Editing a minibinder against PTS sugar transporter subunit IIA

The target is PTS sugar transporter subunit IIA from a Verrucomicrobiota bacterium.

Target sequence: MINTKTLESLRTAAFVNPLAAGSEIEAIERLLEELKTNPLVANLTELKRTIFERQKVDPPFLPMGVAFPHARTDSVRGIVVVVGISPQPIPFSVGSAKLVLLIGVPKKAVAEYLELTSFLARHLRGEKVLDRLMGTTNIEQFLAAFAP

Starting binder: MRSESEREEAREFFILAFFYIQELRDQGLTSARLPFEREFIRLYRSFARGEGTPEEARELLKKVAKAIQ

A model of the two together, with the target as the first chain:
Amino acid sequence: MINTKTLESLRTAAFVNPLAAGSEIEAIERLLEELKTNPLVANLTELKRTIFERQKVDPPFLPMGVAFPHARTDSVRGIVVVVGISPQPIPFSVGSAKLVLLIGVPKKAVAEYLELTSFLARHLRGEKVLDRLMGTTNIEQFLAAFAP
Amino acid sequence: MRSESEREEAREFFILAFFYIQELRDQGLTSARLPFEREFIRLYRSFARGEGTPEEARELLKKVAKAIQ
């Protein structure tokens, strides 16, 4: 059972579909632009730096086409999420991504982050979940298709 | 071929193990998780082919969860 804090970070997530990018770097930079005005982001430059540093070391990627560029960093005051969807898959170093979940996580938010990742695992398990997501136009539609 | 319910269970356990492995990576425990990385890559490929089992995914999840403690 997922608590309301986890759902809140997803309910307030920025949403981009289509994520118009030809590369991993371009995709991540485009999603970070959605955080320019987010009050939970204390230092966007540092968030970007830490995400790209993490991408250099076994960048997290699931074989169904989901990339998880993220960082554990106090450049954010709370968990921030940006959802990117590209029906035409984007080349990442480890695979082609249809869904990109960019996540900034404060270092102290250990339990909250574990709840978020458990929620993601529950709802990414379906074989057709990505197909349902490709046509969504906002975060509300995304969550309804993701966690029906 | 396994049922849809069994495949979904296997995928869920695999994705949980994946996130736990990322937690170890985030903490810098790279050498401690090398055996889990090899097993994860094998399961990753199996799941891409539709062949992953709940038993294998659950076993990996248990190993990685224990390593996080």

Every complex here is a computed model, and every binding outcome is a prediction rather than a measurement.

1. Q22H+R25L. In the binder's first helix, Gln22 hydrogen-bonds to target Arg54 and rests on Pro60, while Arg25 pairs with target Asp58 but sits near the positive Arg54. This form is predicted to grip the target about as tightly as the parent, the starting design, which stays. His22 keeps the hydrogen bond, and Leu25 lies against target Arg54 and Val57. Relief from repulsion may offset the lost salt bridge.

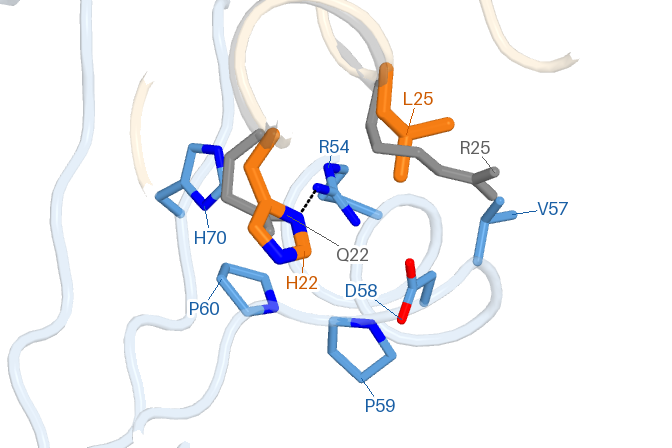
Q22H+R25L near target Arg54, Val57, Asp58 and Pro60, with old side chains gray, new ones orange and target residues blue. Dashes in these pictures mark polar contacts in a single prediction; only those that persist from model to model count as bonds in the text.

2. E8A+F14Y+R25L+Y44F. Binder Glu8 pairs with target Arg125 and Arg25 with Asp58, while binder Phe14 and second-helix Tyr44 cover target Leu62 and Pro63. This mutant should bind far less tightly than the parent. Ala8 cannot form the salt bridge, Tyr14 only grazes the target loop, and Phe44 drifts off it. These losses seem likelier causes than the previously tolerated Leu25.

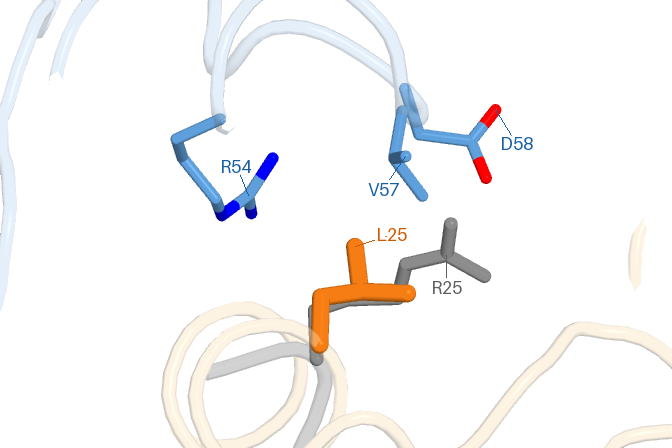
R25L beside target Arg54, Val57 and Asp58.

3. Q22H+E59D. Binder Gln22 meets target Arg54 and Pro60; Glu59, in the binder's third helix, has no lasting contact. In the model, the pair seems to hurt binding. His22 behaves as in mutant 1 and Asp59 stays clear of the target, so the contacts don't explain the drop.

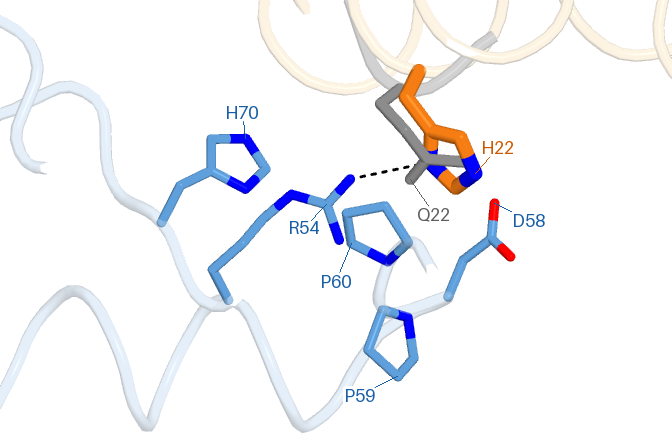
Q22H among target Arg54, Asp58 and Pro60.

4. E12K+Q22H. Binder Glu12, in the first helix, forms salt bridges with target Arg122 and Arg125, and Gln22 bonds to Arg54. These edits are expected to weaken the complex. Lys12 puts a positive charge beside target Arg125, and binder Glu8 loses its bridge there too. Charge reversal is the likely problem, though Q22H also appears in the weaker mutant 3.

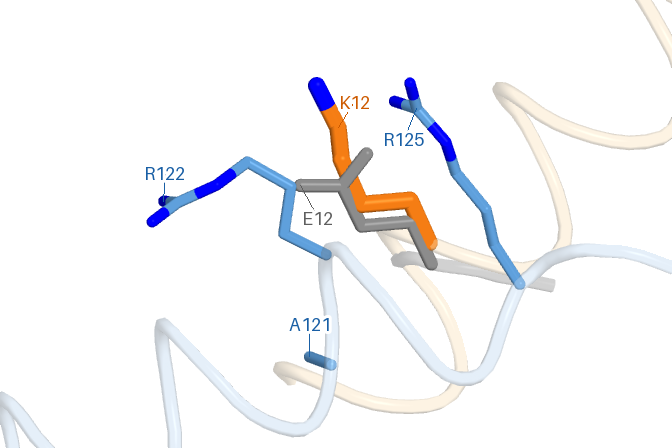
E12K facing target Ala121, Arg122 and Arg125.

5. E8Y+F14M+F19H+R25F. Along the binder's first helix, Glu8 pairs with target Arg125, Phe14 covers Leu62 and Pro63, Phe19 nestles against Phe68, Thr117 and Leu120, and Arg25 pairs with Asp58. The predicted grip is much weaker. Tyr8 and Phe25 still touch the target but form no salt bridges, Met14 disengages, and His19 no longer reaches target Leu120. Charge pairing and hydrophobic burial probably both suffer.

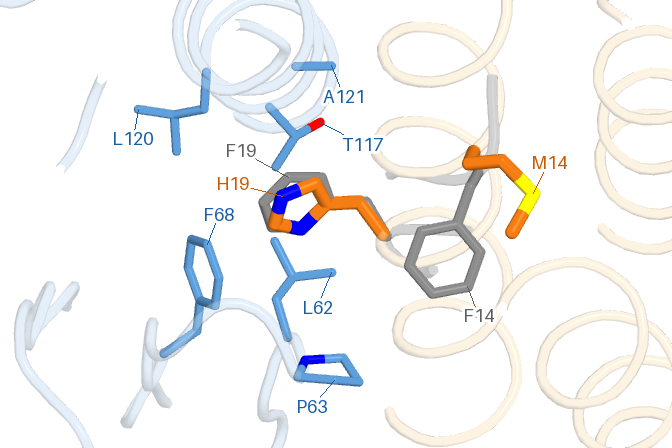
F19H and F14M with target Leu62, Pro63, Phe68, Thr117 and Leu120.

6. R25L+E37K+K63R. Binder Arg25 pairs with target Asp58, second-helix Glu37 sits unfavorably near that same acid, and third-helix Lys63 is off the interface. The mutant should bind less tightly than the parent. Yet Lys37 gains a salt bridge to target Asp58, and Leu25 touches Arg54 and Asp58. The charges look better matched, so the loss has no clear explanation.

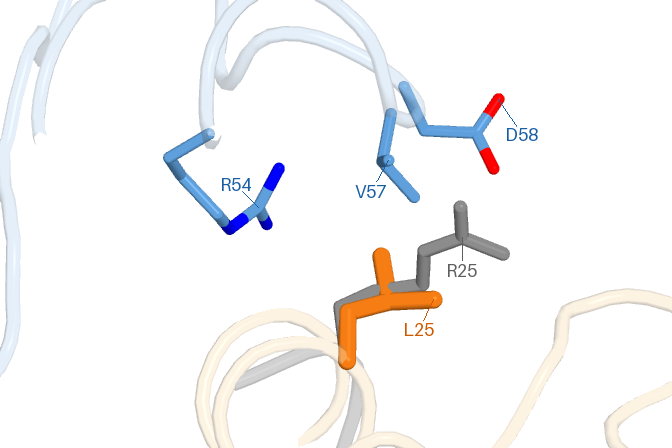
R25L next to target Arg54, Val57 and Asp58.

7. R7Q+L16E+F18H+E23Q. Binder Arg7 and Glu23 pair with target Glu127 and Arg72. Between them, Leu16 rests on target Ser118 and Ala121, and Phe18 on Pro60, Phe61, Leu62 and Phe68. Predicted binding suffers badly. The binder finds no reliable placement, plausibly because the edits strip away salt bridges while putting polar groups on its hydrophobic face.

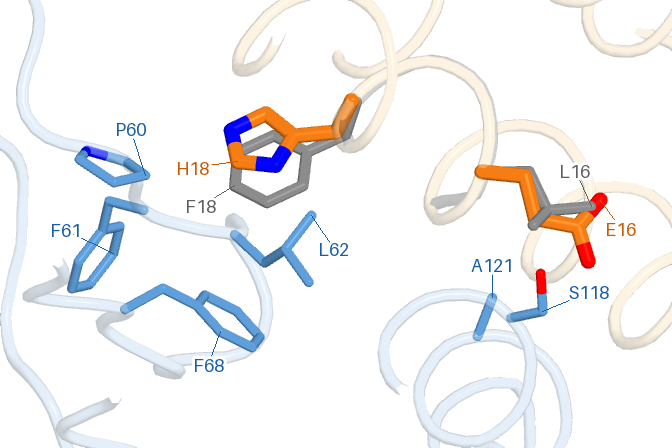
L16E and F18H overlaid on the parent's pose, near target Pro60, Phe61, Leu62, Phe68, Ser118 and Ala121.

8. E8D+E12W+L16I+D26I. Binder Glu8 and Glu12 engage target Arg125, and Leu16 lies on Ser118 and Ala121. Farther along the helix, Asp26 pairs with target Arg54 and hydrogen-bonds to His70. The complex is expected to weaken greatly. Its arrangement is too uncertain to read, but replacing acids with hydrophobic groups would leave basic target patches poorly matched.

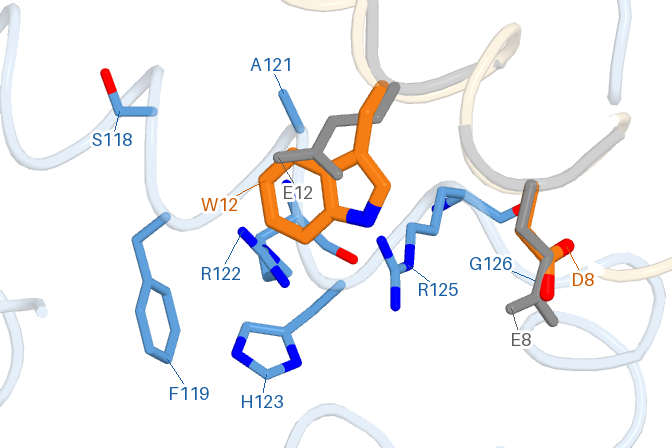
E12W and E8D overlaid on the parent's pose, near target Ala121, Arg122, Arg125 and Gly126.

9. Q22D+R25L+A48Q. Binder Gln22 bonds to target Arg54, Arg25 pairs with Asp58, and second-helix Ala48 brushes Pro63. This form is predicted to grip more tightly and becomes the parent. Asp22 makes a salt bridge to target Arg54, Leu25 lies against Arg54 and Val57, and binder Asp26 adds a bridge to target Arg72; Gln48 makes no lasting contact. A more acidic surface plausibly suits these arginines, though no edit is tested alone.

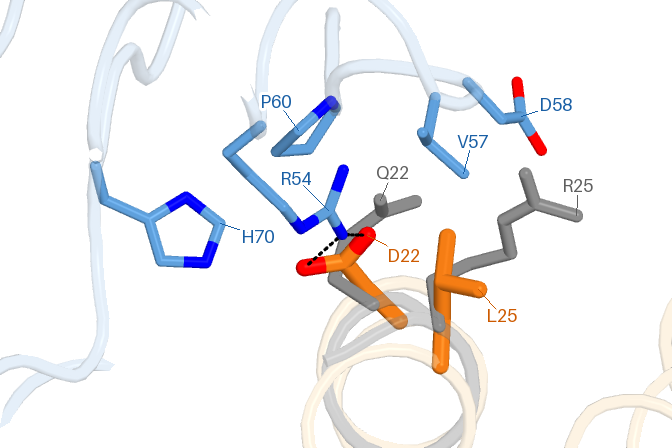
Q22D+R25L around target Arg54, Val57, Asp58 and Pro60.

10. R7H+E12K+D22N+R33E. In the new parent, binder Arg7 skims target Glu127, while Glu12, Asp22 and second-helix Arg33 pair with target Arg125, Arg54 and Asp58, respectively. This mutant should bind far less tightly. No dependable complex emerges. Lys12 and Glu33 would each face a like charge, and Asn22 cannot form a salt bridge, so electrostatic mismatch is a reasonable guess.

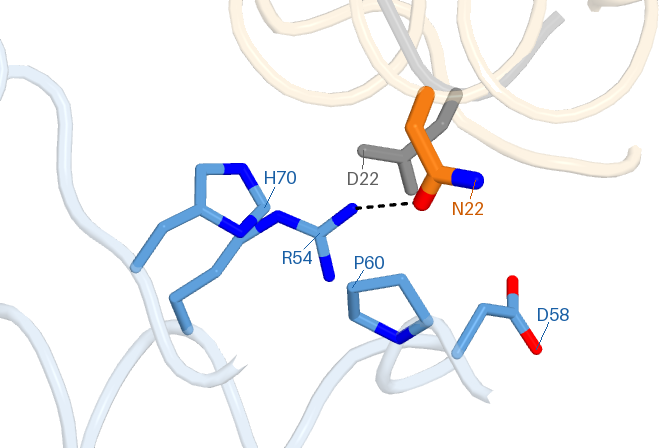
D22N near target Arg54, Asp58, Pro60 and His70.

11. E8G+Q27L. Binder Glu8 pairs with target Arg125, and Gln27, late in the same helix, brushes target Val110. The pair seems to hurt modeled binding severely. Gly8 hardly reaches the arginine, and Leu27 finds no stable partner. The lost salt bridge is the likelier cause, and glycine may also loosen the helix.

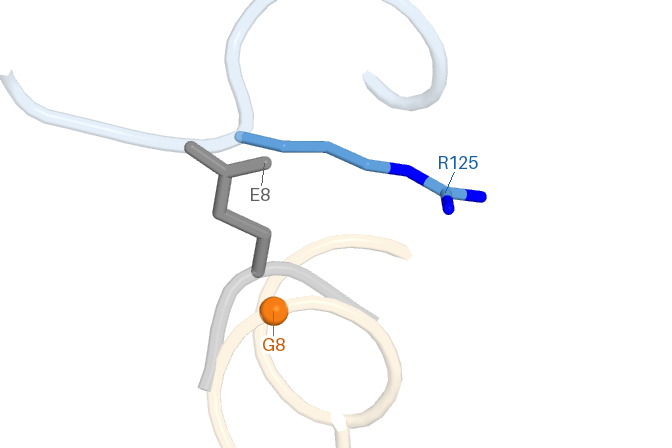
E8G beside target Arg125, with the parent overlaid on the mutant's pose.

12. E4P+D22H+Q27R+F40W. Binder Asp22 pairs with target Arg54 and Gln27 brushes Val110; binder Glu4 and second-helix Phe40 have no lasting contact. These edits are expected to strengthen the complex, and all are carried forward. Trp40 reaches target Pro63, and His22 hydrogen-bonds to Arg54 while resting on Asp58 and Pro60. Pro4 and Arg27 add little contact. Fuller coverage of the target loop may outweigh the lost salt bridge, but the credit cannot be divided.

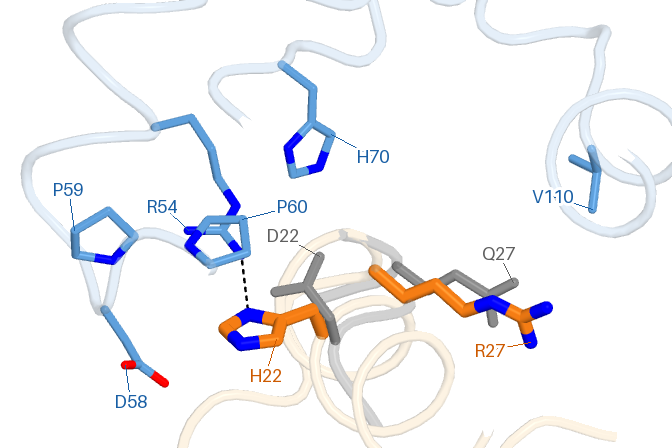
D22H and Q27R with target Arg54, Asp58, Pro60 and Val110.

13. F19V+L25F. Binder Phe19 sits against target Phe68, Thr117 and Leu120, and Leu25 against Arg54, Val57 and Asp58. This form is predicted to grip much less tightly. Val19 reaches only target Thr117, Phe25 loses Asp58, and binder Glu8 loses its salt bridge. Valine probably leaves a hydrophobic hollow underfilled, though Phe25 may contribute.

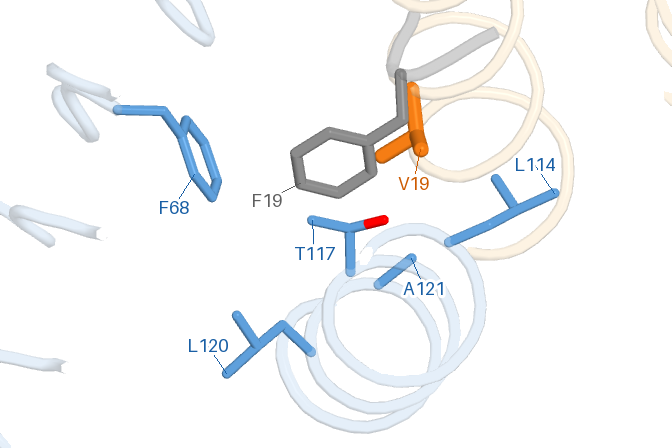
F19V facing target Phe68, Thr117 and Leu120.

14. L16H+F19W+E23W+D26Q. Binder Leu16 lies on target Ala121 and Phe19 on Phe68 and Leu120, while binder Glu23 and Asp26 share target Arg72. The mutant should bind far less tightly than the parent. The model cannot place it with any certainty. The tryptophans may crowd the interface just as Arg72 loses its acidic partners.

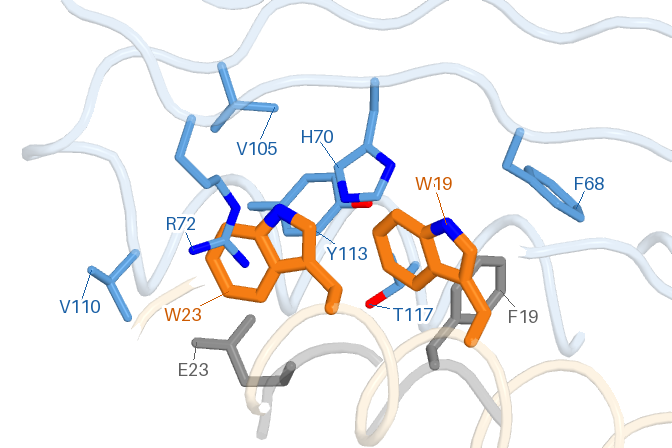
F19W and E23W overlaid on the parent's pose, near target Phe68, His70, Arg72 and Thr117.

15. E12D+L16V+F18W+D26F. Binder Glu12 pairs with target Arg122 and Arg125, Leu16 touches Ser118 and Ala121, Phe18 covers Pro60 through Leu62, and Asp26 engages Arg54, His70 and Arg72. Predicted binding falls sharply, and the binder's position is again unresolved. Phe26 cannot supply the lost charge, and the other edits may spoil the fit by changing side-chain size.

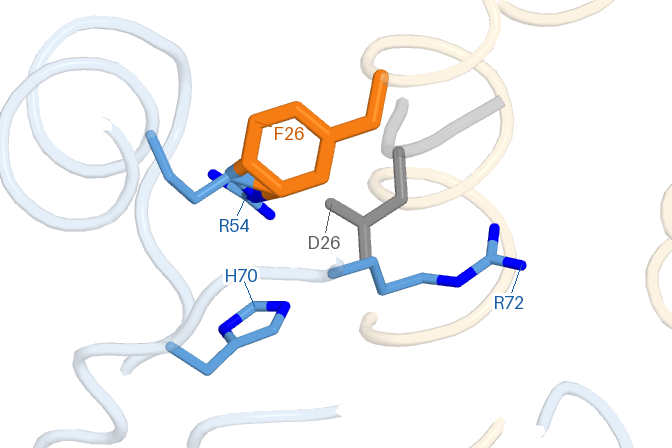
D26F among target Arg54, His70 and Arg72.

16. S46R+P54L. Neither binder Ser46, in the second helix, nor Pro54, in the third, has lasting contact with the target. The edits are expected to strengthen the complex, and this mutant becomes the parent. Both new side chains also stay off the target, so contacts don't explain the gain; an effect on the binder's own fold is possible.

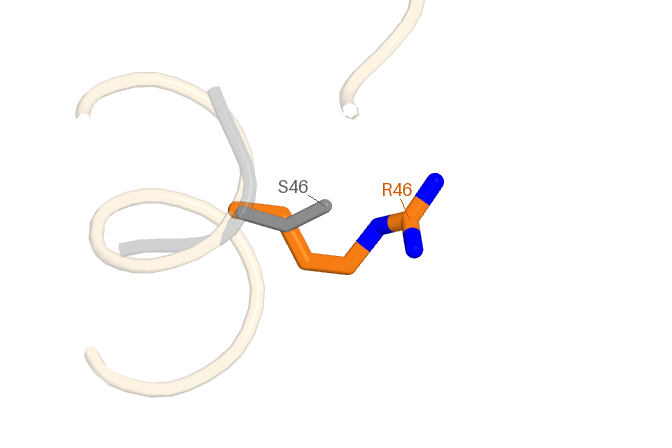
S46R on the binder, with no target residue close enough to draw.

17. L25Y+D26Y. Binder Leu25 rests on target Arg54, Val57 and Asp58, and Asp26 bridges Arg54 and Arg72 while bonding to His70. This form is predicted to grip less tightly. Tyr25 loses target Asp58, and Tyr26 hydrogen-bonds to Arg54 and the backbone of Arg72. These neutral bonds probably fail to repay the lost salt bridges.

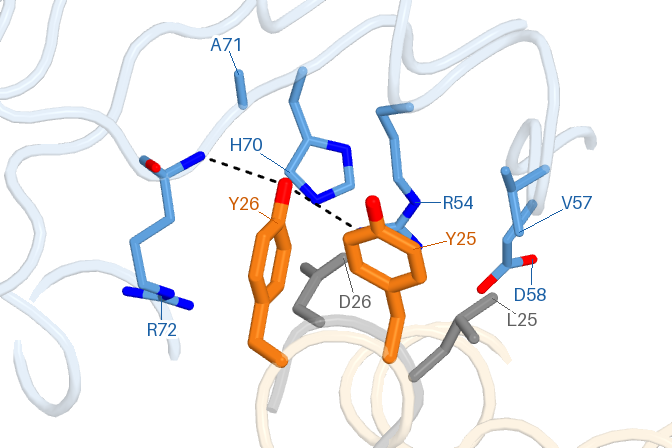
D26Y and L25Y near target Arg54, Val57, Asp58, His70 and Arg72.

The best design is mutant 16, carrying E4P+Q22H+R25L+Q27R+F40W+S46R+A48Q+P54L. Its interface is confidently modeled, and it is predicted to bind far better than the start.

Final binder: MRSPSEREEAREFFILAFFYIHELLDRGLTSARLPFEREWIRLYRRFQRGEGTLEEARELLKKVAKAIQ

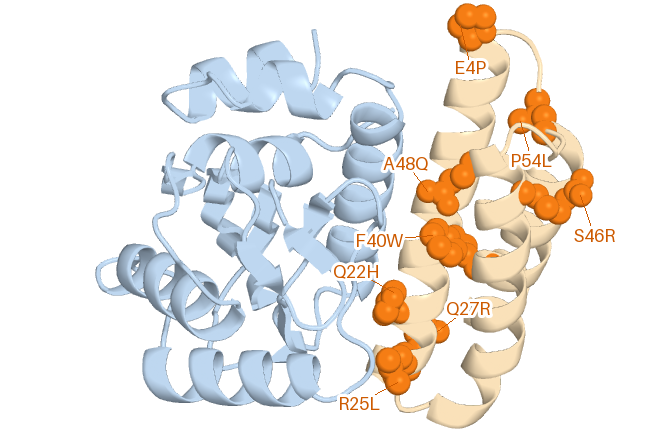
The final complex, with the target pale blue, the binder pale orange and side chains that differ from the start as orange spheres.

For this target, the predictions favor a helix with a hydrophobic middle and acids at either end, although every mutant combines edits and single-position preferences remain inferences. In the middle, binder Ile15, Leu16, Phe18 and Phe19 cover target Leu62, Phe68, Leu120 and Ala121. At one end, binder Glu8 and Glu12 meet target Arg125; at the other, Glu23 and Asp26 meet Arg72, with Asp26 also reaching Arg54 and His70. The target loop from Arg54 to Pro63 appears to suit histidine or aspartate at binder position 22, leucine at 25, and aromatic Trp40 and Tyr44 from the second helix. The models argue against removing or reversing those flanking acids, making positions 16, 18 and 19 polar or changing their size, and putting aromatic rings at 25 or 26.